# Reading substitutions in an antibody against a DUF1858 protein

The target, a DUF1858 domain-containing protein from Tissierellia: MKLEKSTKIGELVEKYPEVKNFLKTLSPEYSNLDNPELFAMMKDIATLEMVAIKGGFEFDELKEKLENFINA

The starting antibody Fv: VH: QVQLVQSGAEVKKPGSSVKVSCKASGYTFTMFLMNWVRQAPGQGLEYLGIIIDKDGKTNYNEKFKGRVTITADKSTSTAYMELSSLRSEDTAVYYCARLIRIDPSPQLVKYVWGQGTMVTVSS VL: DVVMTQSPLSLPVTLGQPASISCRSSQSLVDIYFFSSLYWFQQRPGQSPRRLIYQVSNRDSGVPDRFSGSGSGTDFTLKISRVEAEDVGVYYCMQDNGYHKTFGQGTKLEIK

The site spans target helices and loops. Initially, the heavy chain covers I53 and G56 to E58 and forms salt bridges with K5, E49 and D60. The light chain meets P28, E29, S31, K54 and a nonpolar patch around M42 and M50.

Every structure and binding effect described here is computed, not measured. Antibody residues are labelled heavy or light and numbered sequentially along each chain; unlabelled residues belong to the target.

## Heavy P104G / light I32N

Heavy P104 in CDR-H3 grazes T25 and L26, while light I32 in CDR-L1 has no stable contact. Does this mutant at least match the start?

Prediction: Yes, it surpasses it and becomes the best design so far.

Heavy G104 makes no lasting contact, and light N32 brushes M42. The pose shifts: heavy L99 replaces heavy I100 against E29, heavy V109 meets P28, and light R51 forms a salt bridge with E29. The gain may come from this resettling.

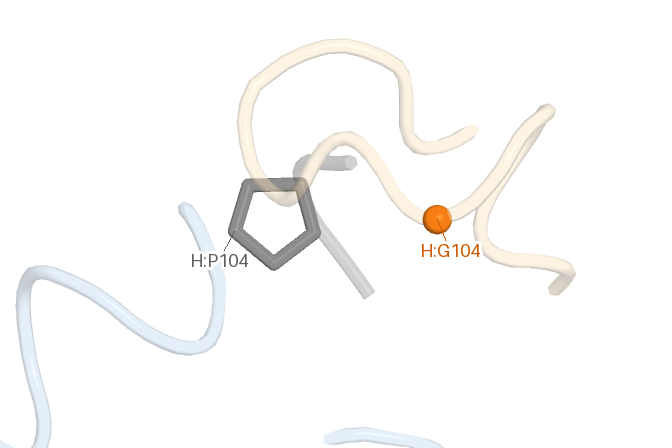
Heavy P104G, with no target residue near enough to draw; close-ups show old side chains in gray, new ones in orange and target residues in blue. Here and below, any dashes link polar atoms that lie close in one sampled model; the text follows the consensus of the predictions, so the two can differ.

## Heavy L33R/R101V / light F34V

Heavy L33 in CDR-H1 rests on I53, G56 and F57. Heavy R101 in CDR-H3 hydrogen-bonds to the G55 and G56 backbone, lies against F57 and pairs with E61. Light F34 in CDR-L1 covers M42, A46, V51 and K54. How would this mutant fare?

Prediction: Likely far worse than the best design so far.

No reliable pose emerges. Losing nonpolar packing and polar anchoring together is a plausible cause.

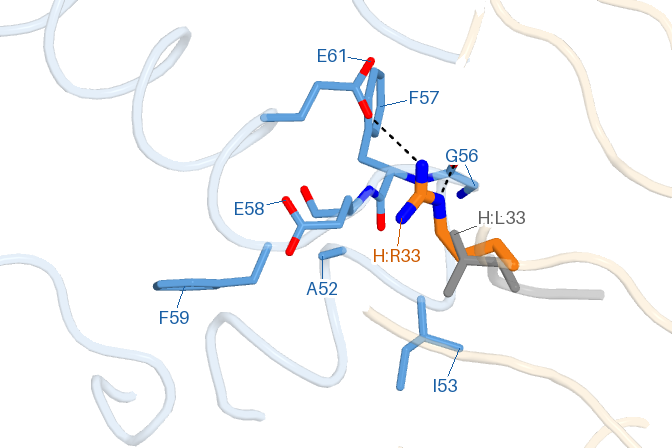
Heavy L33R beside target I53, G56, F57 and E61.

## Heavy F29Q/P106S / light Y54D

Heavy F29 in CDR-H1 has no stable contact, heavy P106 in CDR-H3 leans on L26, and light Y54 in the framework lies against P28 and E29. Can these substitutions be regarded as beneficial?

Prediction: Yes, together they are beneficial, and all are carried forward.

Light D54 forms a salt bridge with target K54, although it sits near the similarly charged E29. Heavy Q29 grazes G56, and heavy S106 grazes L26. Elsewhere, heavy T30 gains a hydrogen bond to E58 and light F35 reaches M42. The new charge pair may help, but its effect is not isolated.

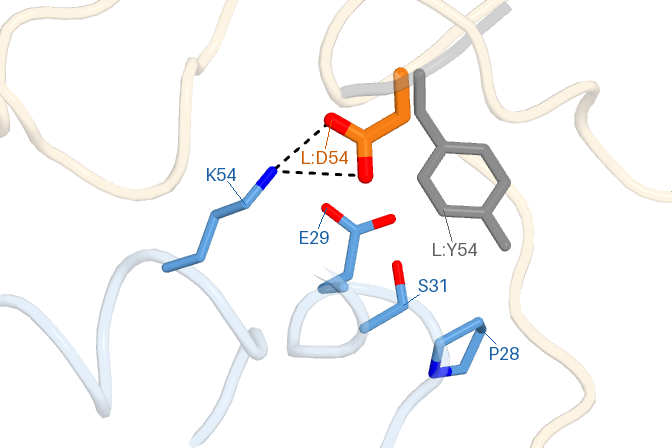
Light Y54D with target P28, E29, S31 and K54.

## Heavy F32N/I52N / light Q55K

Heavy F32 in CDR-H1 skims E58, and heavy I52 in CDR-H2 presses on I53. Light Q55 in CDR-L2 hydrogen-bonds to S31 and the backbone of P28, E29 and N32. True or false: this mutant would outperform the best design so far?

Prediction: False, it would underperform badly.

The complex has no dependable arrangement. Heavy N52 removes a nonpolar partner for I53, while light K55 cannot accept hydrogen bonds and may repel target K54.

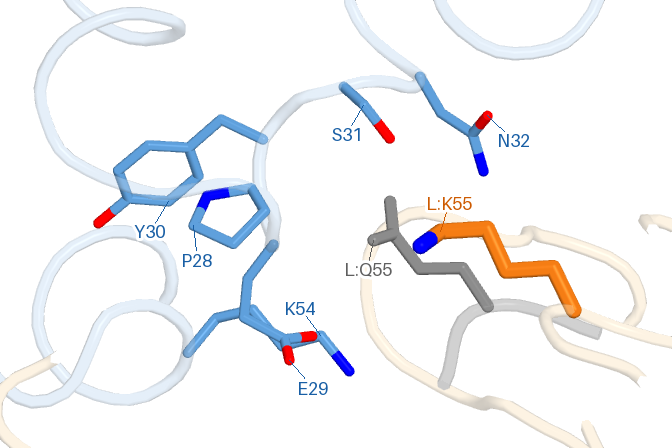
Light Q55K beside the target's P28 to N32 loop and K54.

## Heavy I52V/R101M

Heavy I52 touches I53, and heavy R101 holds G55 to F57 and E61. Do these substitutions leave binding better or worse?

Prediction: Much worse.

The antibody cannot be placed with confidence. Methionine keeps much of arginine's length but lacks its charge and hydrogen-bond donors, which probably matters. The shorter valine may also loosen packing.

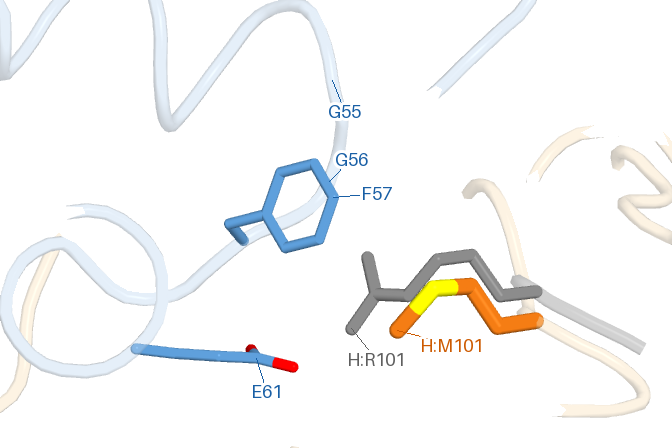
Heavy R101M, laid onto the earlier pose, with target G55, G56, F57 and E61.

## Heavy R101V / light S36P

Heavy R101, the partner of E61, now changes alongside light S36, a CDR-L1 residue in faint contact with N32 and L38. Which bin fits: stronger binder, weaker binder or no change?

Prediction: Weaker binder, by a wide margin.

Again the pose is unresolved. Valine cannot supply arginine's polar bonds, and proline may distort the loop carrying light F34 and light F35.

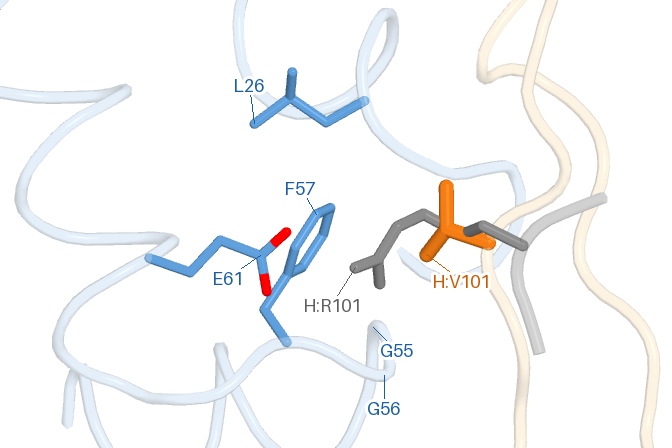
Heavy R101V with target L26, G55, G56, F57 and E61.

## Heavy F32Y / light Y99R

Heavy F32 skims E58. Light Y99 in CDR-L3 hydrogen-bonds to E49 and lies across M50 and I53. Is this mutant at least as good as the best design so far?

Prediction: No, it falls far short.

Heavy Y32 settles against E58, but light R99 finds no stable partner, and light Q55 loses its bonds to P28 and S31. Although E49 is acidic, this spot seems better served by a ring with a hydroxyl than by a positive charge.

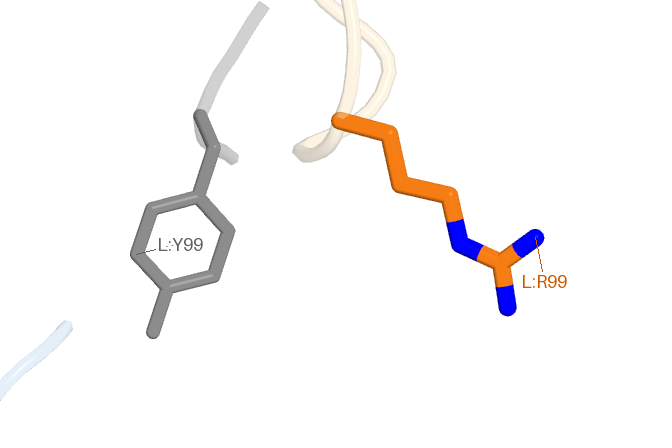
Light Y99R, with the old binder laid onto the new pose and no target residue close enough to draw.

## Heavy R98T/Q107N

In CDR-H3, heavy R98 hydrogen-bonds to the G56 backbone. Heavy Q107 bonds to the K24 backbone and touches T25, S27 and P28. Were both shortened this way, how would the antibody fare?

Prediction: Likely far worse than the best design so far.

Heavy T98 loses touch with the target, heavy N107 bonds to the T25 backbone instead, and heavy T30 loses its bond to E58. Reach probably matters at one or both positions.

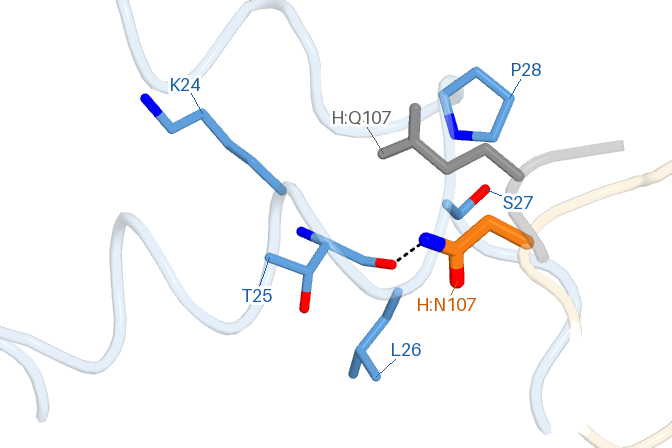
Heavy Q107N alongside target K24 to P28.

## Heavy T30S/R101F / light Y33M

Heavy T30 in CDR-H1 hydrogen-bonds to E58, heavy R101 spans G55 to F57 and E61, and light Y33 in CDR-L1 brushes L38. Is this combination beneficial?

Prediction: No, it is detrimental.

The antibody docks differently. Heavy F101 lies along T25 to P28, heavy S30 has no lasting contact, and light M33 grazes M41. Aromatic packing apparently does not replace arginine's anchoring, though the other substitutions may contribute.

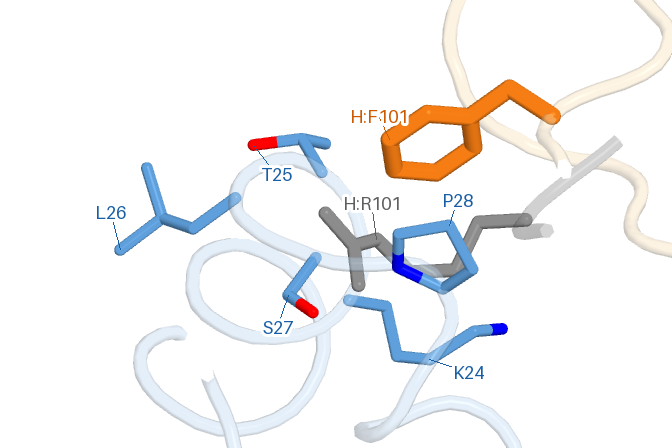
Heavy R101F near target K24 to P28, with the old binder laid onto the new pose.

## Heavy V109T / light F35V/S37R

Heavy V109 in CDR-H3 rests on P28. In CDR-L1, light F35 nestles among Y30, L33, M42, V51 and K54, with a backbone hydrogen bond to N32, while light S37 just reaches K54. True or false: this mutant would beat the best design so far?

Prediction: False, it would do far worse.

In a different pose, light V35 touches S31, light R37 bonds to the S31 backbone, and heavy T109 skims M41. Valine is probably too small for the ring's niche, and arginine may be unwelcome beside target K54.

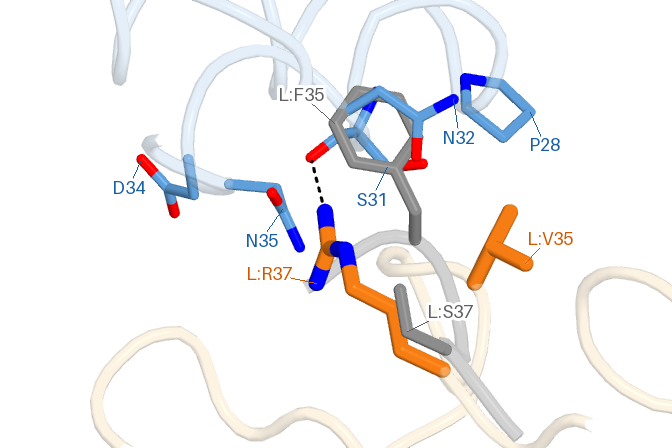
Light F35V/S37R near target P28, S31, N32, D34 and N35, with the old binder laid onto the new pose.

## Heavy D53W / light D54E/Q55I

Heavy D53 in CDR-H2 pairs with K5 near E49, light D54 pairs with target K54, and light Q55 bonds along the P28 to N32 loop. Is binding better or worse after these substitutions?

Prediction: Far worse.

No convincing pose is found. Light E54 keeps its charge, so the likelier culprits are tryptophan and isoleucine, which put hydrophobic bulk against polar partners.

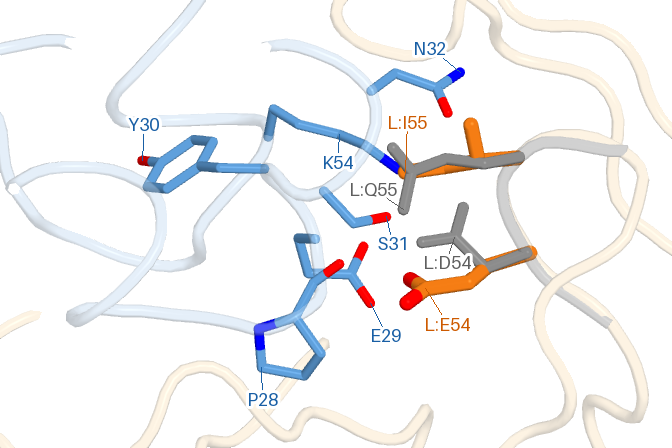
Light D54E/Q55I, laid onto the earlier pose, with target P28 to N32 and K54.

## Light Y33W/D54S

Light Y33 brushes L38, and light D54 pairs with target K54 close to E29. Would you sort this mutant as stronger, weaker or unchanged?

Prediction: Weaker binder.

Light W33 gains packing against I45 and M50, but light S54 only grazes E29, and light F35 slips off Y30. The lost salt bridge may outweigh the new packing, or tryptophan may disturb its neighbours.

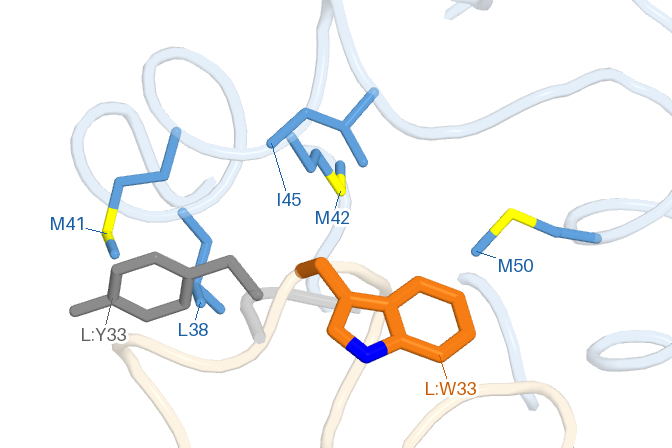
Light Y33W with target L38, M41, M42, I45 and M50.

## Heavy R101V / light D54Y

Heavy R101 and light D54 form salt bridges with target E61 and K54, respectively. Does replacing both clear the bar set by the best design so far?

Prediction: No, it falls short.

Heavy V101 keeps only F57, and light Y54 returns to P28 and E29. The missing charge pairs and backbone bonds probably explain the decline. A pose survives here, hinting that the substitutions accompanying heavy R101V earlier added to the damage.

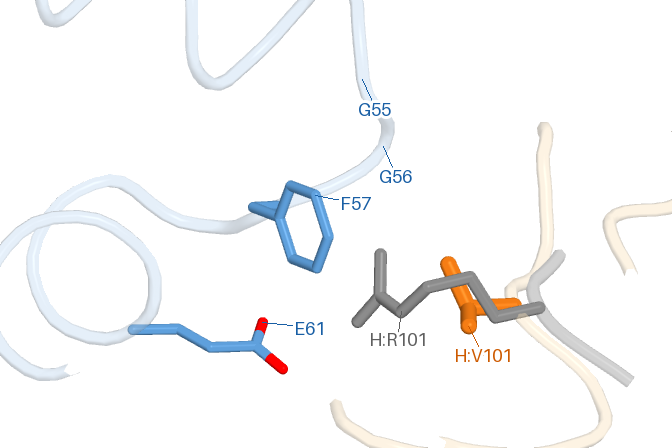
Heavy R101V beside target G55, G56, F57 and E61.

## Heavy I50L / light V30I

Heavy I50 in CDR-H2 lightly touches I53, and light V30 in CDR-L1 sits against M41. How would an antibody carrying these conservative substitutions fare?

Prediction: Likely far worse than the best design so far.

There is no trustworthy pose, and the modest original contacts do not explain so large a loss.

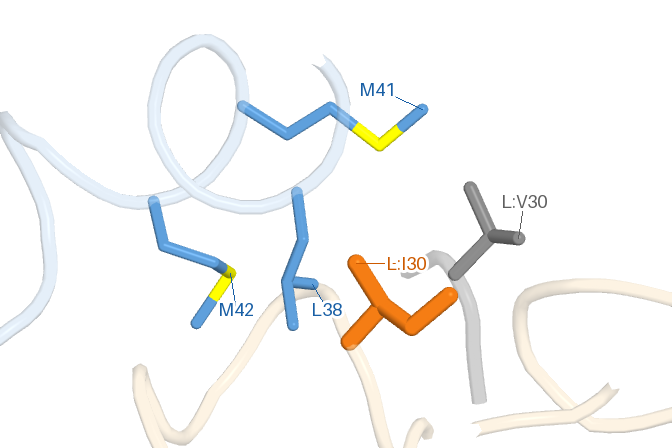
Light V30I near target L38, M41 and M42.

## Light Y33M/Q55N

Light Y33 brushes L38, while light Q55 hydrogen-bonds along the P28 to N32 loop. Can this pair be regarded as beneficial?

Prediction: Yes, it is beneficial, and both substitutions are kept.

Light M33 fits against M41, M42 and I45, where a flexible nonpolar chain plausibly suits the surface. Light N55 keeps the E29 backbone bond and, like light S37, gains one to target K54. Light Y33M also appeared in a losing mutant, so it does not guarantee a gain.

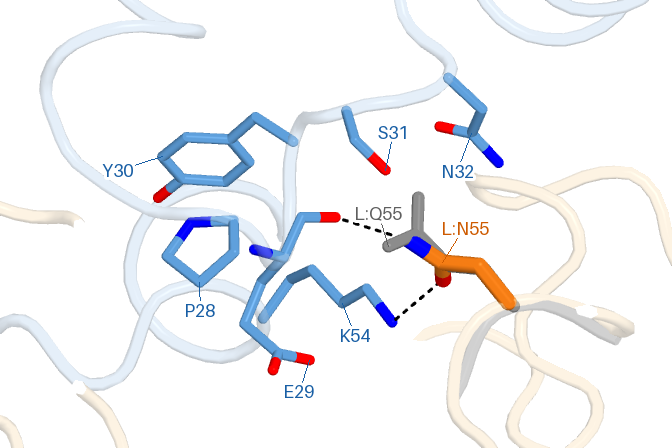
Light Q55N with target P28 to N32 and K54.

## Heavy I50L/K57Y

In CDR-H2, heavy I50 skims I53, and heavy K57 lies against E49 in a salt bridge. True or false: this mutant would outperform the best design so far?

Prediction: False, it would underperform greatly.

Its placement is uncertain. Tyrosine cannot keep the salt bridge, but heavy I50L is also suspect, since both mutants carrying it lack a reliable pose.

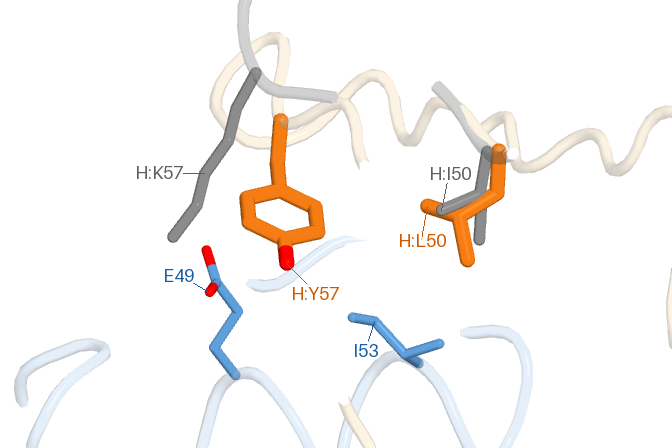
Heavy I50L/K57Y, laid onto the earlier pose, with target E49 and I53.

## What this target wants from a binder

The best design overall carries heavy F29Q/P104G/P106S and light I32N/Y33M/Y54D/Q55N, and is predicted to bind far better than the start.

Its sequence: VH: QVQLVQSGAEVKKPGSSVKVSCKASGYTQTMFLMNWVRQAPGQGLEYLGIIIDKDGKTNYNEKFKGRVTITADKSTSTAYMELSSLRSEDTAVYYCARLIRIDGSSQLVKYVWGQGTMVTVSS VL: DVVMTQSPLSLPVTLGQPASISCRSSQSLVDNMFFSSLYWFQQRPGQSPRRLIDNVSNRDSGVPDRFSGSGSGTDFTLKISRVEAEDVGVYYCMQDNGYHKTFGQGTKLEIK

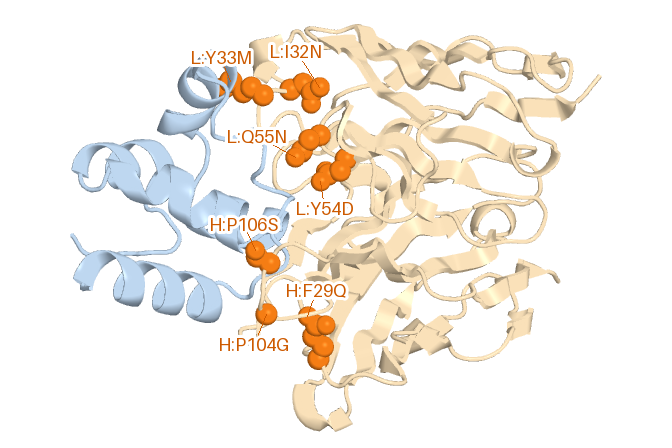
The final complex, with the target in pale blue, the antibody in pale orange and side chains that differ from the start as orange spheres.

Because every mutant combines substitutions, preferences at single positions remain inferences. On the heavy chain, the predictions favor arginines at 98 and 101 to hold the backbone around G56, with heavy R101 also reaching E61. They favor nonpolar heavy L33 and heavy I52 over I53, bordered by polar pairs: heavy T30 with E58, heavy D53 with K5, and heavy K57 with E49.

On the light chain, they favor methionine at 33 and phenylalanines at 34 and 35 over the methionine-rich patch, and tyrosine at 99 across E49, M50 and I53. Target K54 appears best met by acidic light D54 and the neutral hydrogen-bonding side chains at light 37, 39 and 55.

The predictions disfavor combinations that remove these salt bridges, shorten heavy R98 and heavy Q107, shrink the contacting phenylalanines, or put positive charge at heavy 33 or light 37, 55 or 99. Even a swap as mild as heavy I50L deserves caution.